# Designing an antibody Fv against a PepSY domain-containing protein

Target, a PepSY domain-containing protein from Pseudomonadota: MIWKTSALLVLLALSFPAWAGEADHDRARRALEEGRILPLGQILARAEAAYPGQLIEAELEDERGTLVYELKVLAKDGRLLKLYYDAATGEVLKVRQK

Starting Fv, with VH and VL each numbered sequentially: VH: QVQLQESGPGLVKPSETLSLTCTVSGGSVDSDLPAWGWIRQPPGKGLEWIGSIYQGKDTYYNPSLKSRVTISVDTSKNQFSLKMNSMTAADTAVYYCARFVVYDDESTGKILARWVDYWGQGTLVTVSS VL: QSALTQPPSVSGAPGQRVAISCTGSSADFGADSEFHWYQQLPRTAPKLLIYGNTVRPSGVPDRFSGSQSGTSASLVITGLQPEDEADYFCQSLIISKQLVVFGTGTKVTVL

Predicted structure:
């Protein structure tokens, strides 16, 4: 009687995520767990202090090797702003008025 | 952390061209977000903006200096540079390279270098015969 | 003359409050102007202290505060300490000229 020993275990092969486009959530979670970036909540607090208004959207992007939080904000004065924060330092890099 | 380091000659003769280079570490001069530029300070005096470059090509110069200043980027070395022609004794100063936070107004097409968040340590350039 | 004028010097004892004015002309500045402040310790490069009129970057103590009124700005230091002895520069932008302008500078002396 022959025993099948390989588990196939195989199966338990960990499936790698498809890299056809790294999801922002996975990159953000990994970077945060590794201490490479600040939590989004801290960035939002800084953005609210500097550009009071209503947050519409927040994304994490890779700008040529720098992780960047992009925030879309409707400012109190009615301007639609896109704010670019260095995710590691929490410092604003660019402000864009749409 | 971004660091900026100036390099170049400390002594320039009158009428000659100053050439300074700023080496960027901890960041990329090829980034689309900030601007890179130069500011000078005569000994014991205030600060004067020289100019800035945005996205490797869009240049903005102090009108008082524009005719003799060129700022350029070398992405392969992660550097940007200042060239200033026709140096005189009045140009003796500490020269700082700097990273500027940018305001980009889509409705008017204006790109404005608004404030400096990182400064180099500065390099003294003396203009003397 | 610079487009942004500051007093040449101010002084205060440790623990006191000092204020530094930065005055711009209405020909060059308006309600949409933003003012920034830099601290320059002796023999060092300037360092960003306040941007956007009022915002402190990370690591700047809350005893430093900025404000804007009309075409003028103010930097206030409360609880003055010996290490605050430095030169302070305001900075803004003349939008119509795309010109970055620094103030004339103020030396703060701690008595």
């Amino acid at each position: 009687m022959i025993w099948k020993t390989s588990a196939l275990l195989v199966l338990l092969a960990l499936s790698f995520p498809a890299w056809a486009g790294e999801a922002d959530h996975d990159r953000a979670r990994r970077a945060l767990e590794e201490g490479r970036i600040l939590p989004l909540g801290q960035i939002l607090a800084r953005a609210e202090a500097a550009y009071p208004g209503q947050l519409i959207e927040a994304e994490l992007e890779d700008e040529r090797g720098t992780l960047v939080y992009e925030l879309k904000v409707l400012a109190k004065d009615g301007r639609l702003l896109k704010l670019y924060y260095d995710a590691a330092t929490g410092e604003v890099l660019k402000v864009r008025q749409k | 952390q971004v660091q900026l380091q100036e390099s170049g000659p400390g002594l320039v003769k009158p009428s000659e061209t100053l050439s300074l280079t700023c080496t960027v570490s901890g960041g990329s001069v090829d980034s689309d977000l900030p601007a890179w530029g130069w500011i000078r300070q005569p000994p014991g005096k205030g600060l004067e903006w020289i100019g800035s470059i945005y996205q490797g090509k869009d240049t903005y110069y102090n009108p008082s200096l524009k005719s003799r200043v060129t700022i350029s980027v070398d992405t392969s070395k992660n550097q940007f540079s200042l060239k200033m022609n026709s140096m005189t004794a009045a140009d003796t100063a500490v020269y700082y390279c700097a990273r500027f936070v940018v305001y980009d107004d889509e409705s008017t097409g204006k790109i404005l270098a608004r404030w400096v968040d990182y400064w180099g340590q500065g390099t003294l350039v003396t203009v003397s015969s | 003359q610079s487009a942004l004028t500051q007093p040449p010097s101010v002084s205060g004892a440790p623990g006191q409050r000092v204020a530094i004015s930065c005055t711009g002309s209405s020909a060059d500045f308006g309600a949409d102007s933003e003012f920034h402040w830099y601290q320059q310790l002796p023999r060092t490069a300037p360092k960003l202290l306040i941007y956007g009129n009022t915002v402190r970057p990370s690591g700047v103590p809350d005893r430093f505060s900025g404000s804007q009124s009309g075409t003028s700005a103010s930097l206030v230091i409360t609880g003055l300490q010996p290490e605050d002895e430095a030169d302070y520069f305001c900075q803004s932008l003349i939008i119509s000229k795309q010109l970055v302008v620094f103030g004339t500078g103020t030396k703060v002396t701690v008595l």

All structures and binding outcomes here are computer predictions, not measurements.

## The CDR1 and CDR3 loops

Trial 1. Is the VL D32→N variant a stronger or a weaker binder than the starting design?

Prediction: Neither; modelled binding is about equivalent. This CDR-L1 position makes no lasting contact with the target, whether charged or neutral. The starting Fv remains the working design.

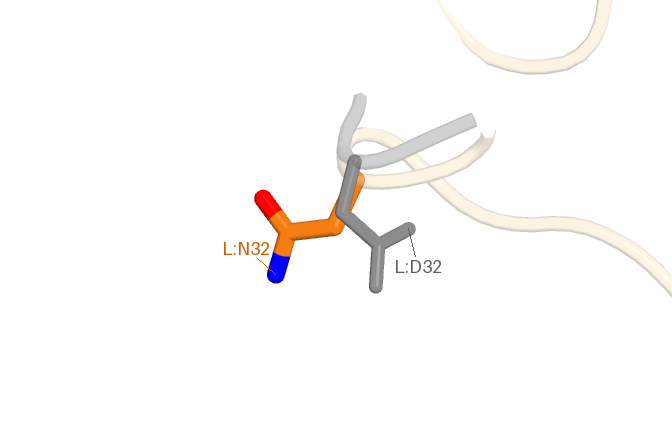
VL D32→N is shown with the old side chain gray and the new one orange; target residues, blue in close-ups, are too distant to appear here. Each close-up shows one of several predicted models, with close polar atoms joined by dashes; the discussion ignores those that don't recur across predictions.

Trial 2. Would VH D104→K count as an affinity-maturing mutation?

Prediction: No, it sharply erodes predicted affinity. In CDR-H3, the aspartate lies against target K94 and R96, forms a salt bridge with K94, and pairs its backbone with target V95 and Q97. The lysine variant cannot be placed reliably, so its contacts are unknown, but a positive charge between two basic residues is probably repelled.

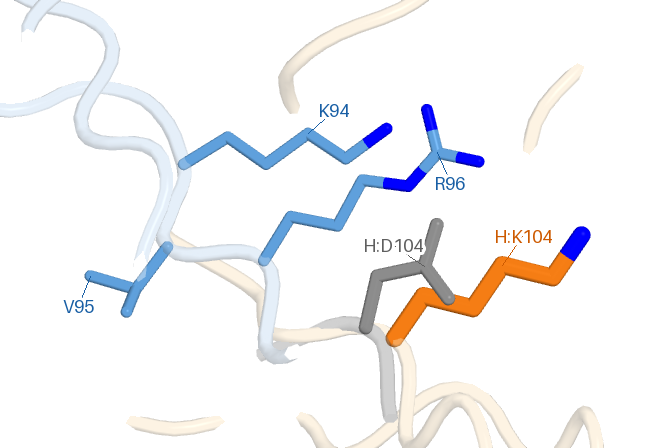
VH D104→K is overlaid on the earlier pose, beside target K94, V95 and R96.

Trial 3. Is binding lost with VH P34→T?

Prediction: Yes, computed binding declines. The CDR-H1 proline only grazes target L93, whereas threonine rests against it. Some contacts form elsewhere, but VH L33 loses target V68 and K94, and VH D30 no longer lies against target R64. A hydroxyl may be a poor neighbour for the nonpolar leucine.

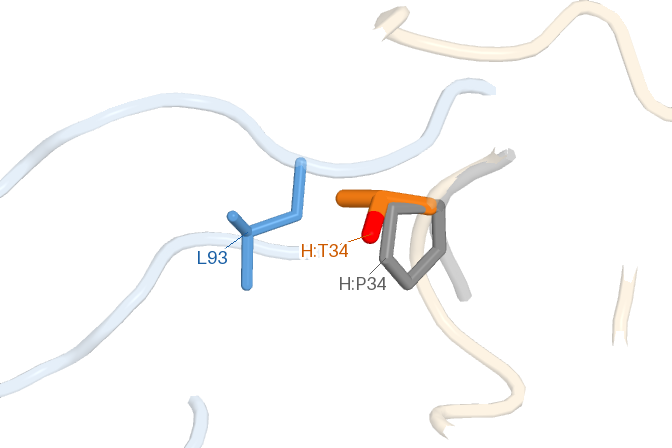
VH P34→T is shown beside target L93.

Trial 4. Tighter or looser binding after VH D105→G?

Prediction: Looser, as modelled. Both residues merely brush target Q97, but nearby VH Y103 loses its hydrogen bond to target R79. Glycine may make this stretch of CDR-H3 too flexible.

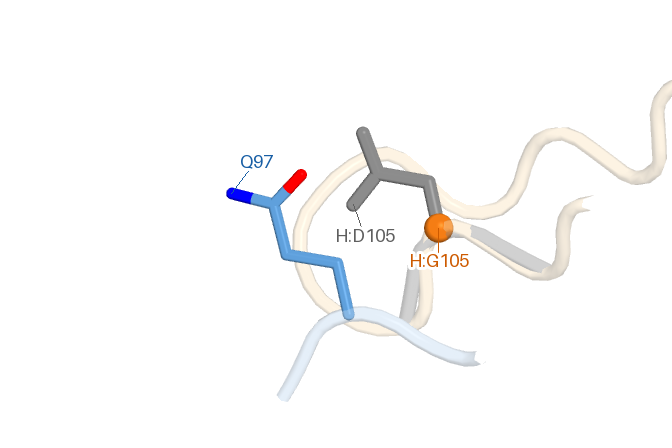
VH D105→G appears with target Q97.

Trial 5. How is binding affected by VH Y118→L?

Prediction: Little change is expected. The tyrosine, at the end of CDR-H3, skims target T89 and E91, and leucine keeps no steady contact. VH S31, D32 and L33 pick up contacts with target E63, without net benefit, so the tyrosine stays.

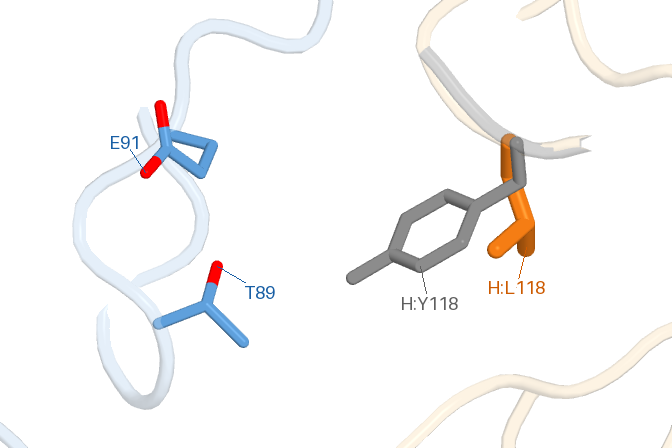
VH Y118→L is shown near target T89 and E91.

Trial 6. Which better describes the VL V100→L variant: a stronger binder than the working design, or a weaker one?

Prediction: A weaker one is expected. Neither residue engages the target from this CDR-L3 position, yet VH Y103 loses its hydrogen bond to target R79 and its packing against target V95 and Q97. The larger side chain may disturb CDR-H3 indirectly.

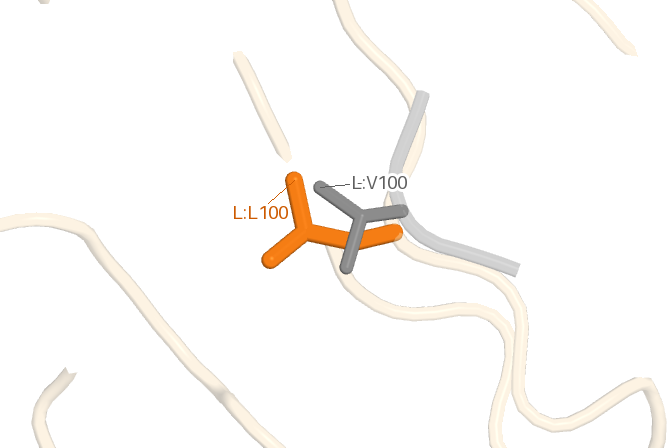
VL V100→L is shown with no target residue in range.

Trial 7. Would VH D30→P mature affinity?

Prediction: No, computed affinity stays about flat, and the mutation is not kept. The CDR-H1 aspartate lies against target R64 and forms a salt bridge with it, while proline hardly reaches it. That ion pair appears dispensable.

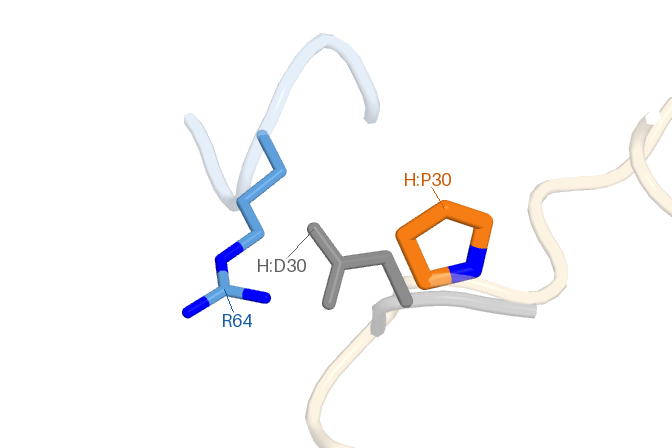
VH D30→P appears beside target R64.

Trial 8. Is binding lost with VH P34→V?

Prediction: No, a gain is predicted, and VH V34 enters the working design. Valine turns proline's glancing touch on target L93 into real packing. VH D32 and V102 gain contacts with target K94, while VH L33 trades target V68 and K94 for E63. Threonine has a similar shape and made several of the same gains, so valine's advantage probably lies in offering the leucine a methyl group in place of a hydroxyl.

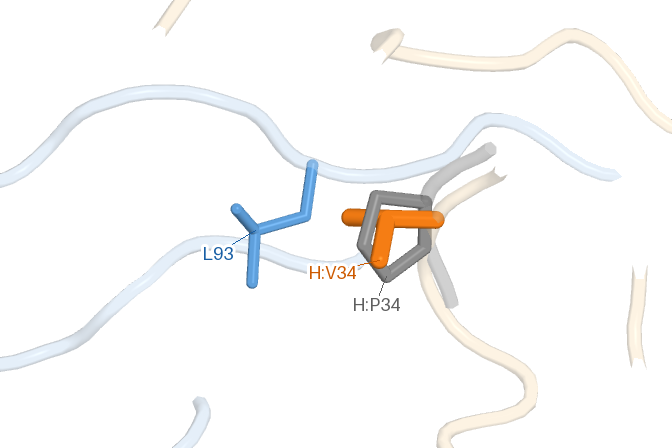
VH P34→V is shown with target L93.

## The VH loops around target R64 and K94

Trial 9. Tighter or looser binding after VH Q55→E?

Prediction: Much looser, as modelled. The CDR-H2 glutamine has no stable target partner, and glutamate adds a salt bridge to target R64. Despite this and a few gains elsewhere, VH Y103 loses target R79 and V95, and VH R114 loses a hydrogen bond to target Y51. The new ion pair may shift the Fv at the expense of CDR-H3.

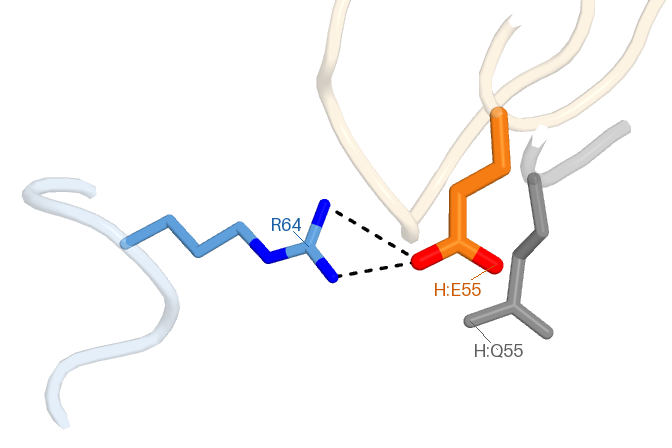
VH Q55→E appears with target R64.

Trial 10. How is binding affected by VH D104→Y?

Prediction: Modelled binding hardly moves, and the aspartate stays. Tyrosine gives up the salt bridge and packing with target K94, but keeps the backbone bonds to target V95 and Q97 and still leans on target R96. This suggests that lysine's penalty came more from adding positive charge than from removing the bridge.

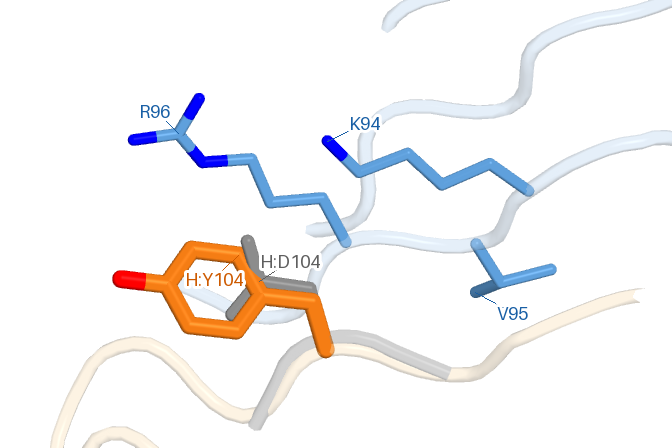
VH D104→Y is shown among target K94, V95 and R96.

Trial 11. Is the VH L33→A variant a stronger or a weaker binder than the working design?

Prediction: A far weaker one is expected. Leucine nestles against target E63, Y84 and L93. Alanine still meets the last two, but with three fewer carbons it probably buries much less nonpolar surface. A new salt bridge from VH D104 to target R96 does not compensate.

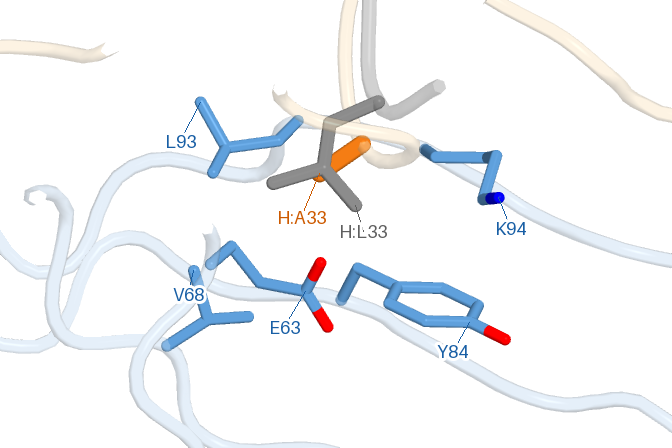
VH L33→A appears with target E63, V68, Y84, L93 and K94.

Trial 12. Would VH G56→L be considered affinity-maturing?

Prediction: Yes, computed affinity improves, and VH L56 joins VH V34 in the working design. Neither glycine nor leucine holds a target contact from this CDR-H2 position. The gains are in CDR-H1, where VH S31 and the backbone of VH D32 hydrogen-bond to target E63, and VH D32 forms a salt bridge with target R64. VL Y51 loses a hydrogen bond to target E91. Leucine may help by settling the neighbouring loop against the target.

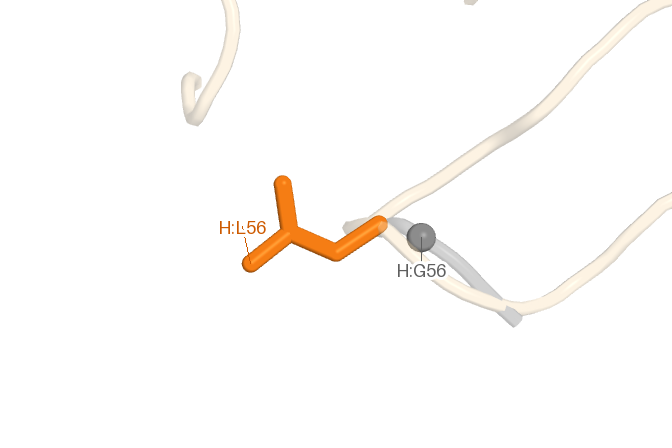
VH G56→L is shown with no target residue close enough to draw.

## The target strand from L93 to Q97 and its flanks

Trial 13. Is binding lost with VH D105→G in the updated working design?

Prediction: Yes, modelled binding declines again. Contact with target Q97 remains marginal, and this time VH E106 stops packing against target R96. Glycine has now twice cost a neighbour a contact, which suggests that the aspartate supports the loop's shape.

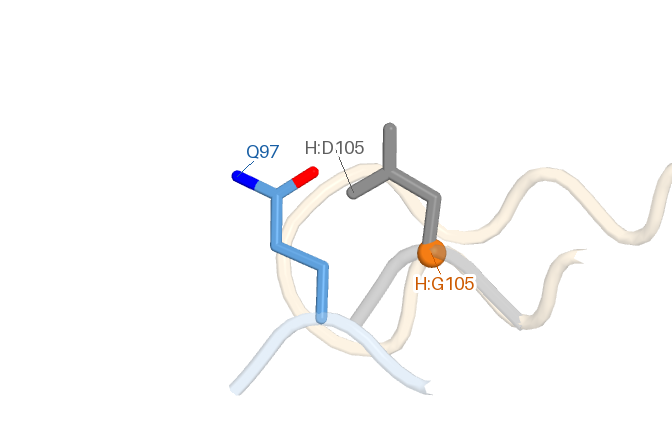
VH D105→G is shown near target Q97.

Trial 14. Tighter or looser binding after VH S107→Q?

Prediction: Neither, really, as computed, so the serine stays. It only brushes target Q97 and K98, whereas the longer glutamine lies along K98 and hydrogen-bonds to its backbone. Contacts with a chain's last residue may be worth little, since termini are often mobile.

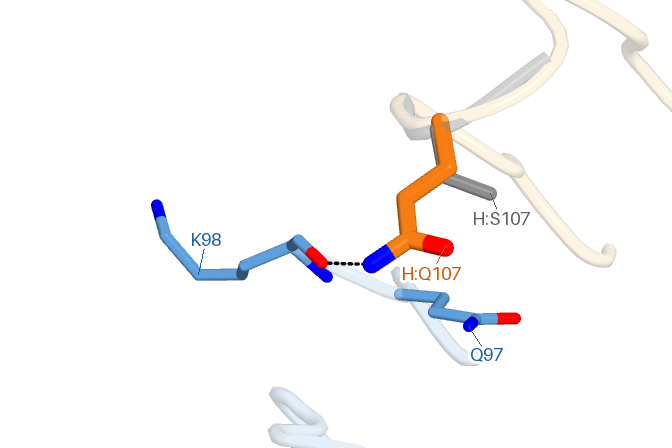
VH S107→Q appears beside target Q97 and K98.

Trial 15. How is binding affected by VH D104→Y with VH L56 present?

Prediction: Negatively; expected affinity falls. Locally, tyrosine again loses target K94 while keeping V95, R96 and Q97. Now, however, the CDR-H1 bonds to target E63 and R64 that arrived with VH L56 also vanish. That may be why a mutation that was neutral earlier carries a cost here.

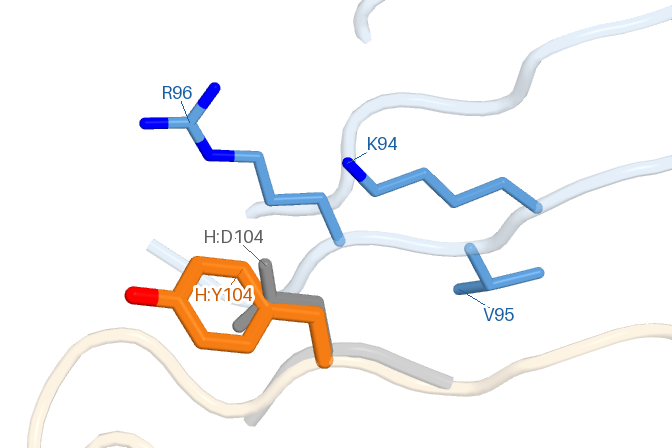
VH D104→Y is shown with target K94, V95 and R96.

Trial 16. Which better describes the VH E106→I variant: a stronger binder or a weaker one?

Prediction: Neither; it is expected to bind about equally, and the glutamate stays. Isoleucine drops the salt bridge to target R96, but preserves the packing against target R96 and K98 and the backbone bond to target Q97. Charge seems to matter little at this CDR-H3 position.

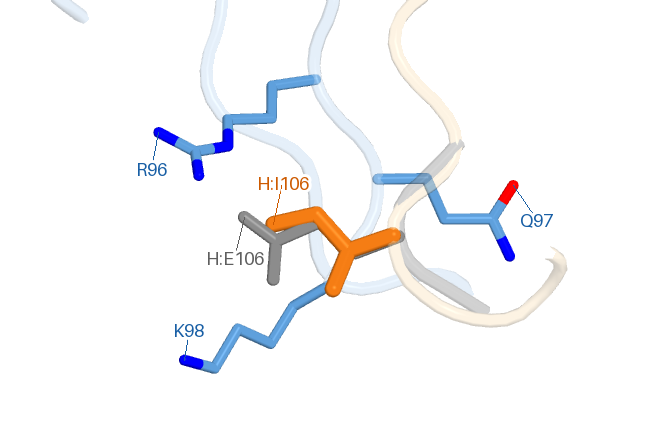
VH E106→I appears alongside target R96, Q97 and K98.

Trial 17. Would VH V34→F count as affinity-maturing?

Prediction: No, it erodes computed affinity. Phenylalanine meets target L93 as valine does, and VL Y51 gains contacts with target E91, but VH S31 and D32 lose their bonds to target E63 and R64. The ring is probably too bulky for CDR-H1 to keep its position.

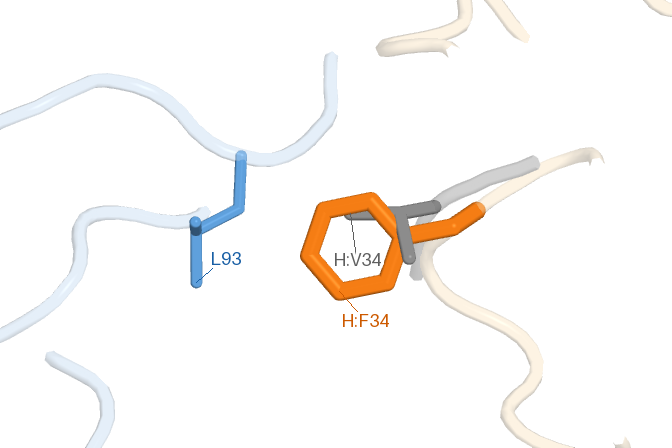
VH V34→F is shown next to target L93.

## The whole interface

The best design carries VH P34→V and VH G56→L, and is predicted to bind far better than the starting Fv, with a confidently modelled interface.

Final sequence: VH: QVQLQESGPGLVKPSETLSLTCTVSGGSVDSDLVAWGWIRQPPGKGLEWIGSIYQLKDTYYNPSLKSRVTISVDTSKNQFSLKMNSMTAADTAVYYCARFVVYDDESTGKILARWVDYWGQGTLVTVSS VL: QSALTQPPSVSGAPGQRVAISCTGSSADFGADSEFHWYQQLPRTAPKLLIYGNTVRPSGVPDRFSGSQSGTSASLVITGLQPEDEADYFCQSLIISKQLVVFGTGTKVTVL

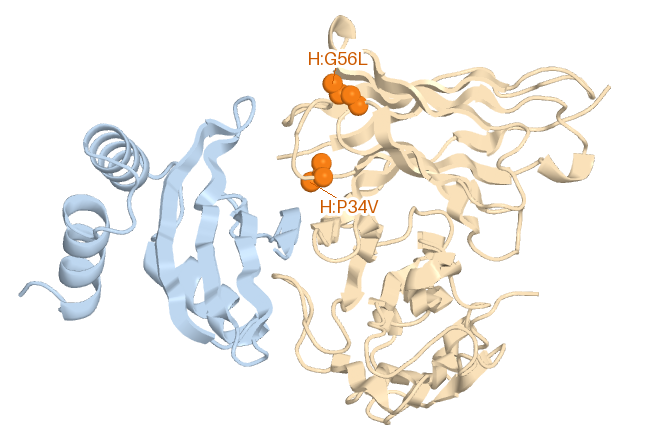
The final complex shows the target in pale blue and the binder in pale orange, with VH V34 and L56 as orange spheres.

The predictions favor a binder that holds this target mainly through two VH loops. In CDR-H3, VH V102, D104 and E106 pair their backbones with the target strand at L93, V95 and Q97, while VH Y103 covers target V95 and hydrogen-bonds to target R79. Aspartate is the safest residue tried at VH 104 and 105, whereas VH 106 tolerates losing its charge.

In CDR-H1, they favor a sizeable hydrophobic side chain at VH 33, against target Y84 and L93, and a compact nonpolar one at VH 34. Leucine at VH 56 appears to support that loop's polar bonds to target E63 and R64.

They disfavor positive charge at VH 104, glycine at VH 105, glutamate at VH 55, alanine at VH 33, a polar or bulky residue at VH 34, and leucine at VL 100. An extra salt bridge or hydrogen bond does not by itself ensure better predicted binding, especially if either loop loses contacts in exchange.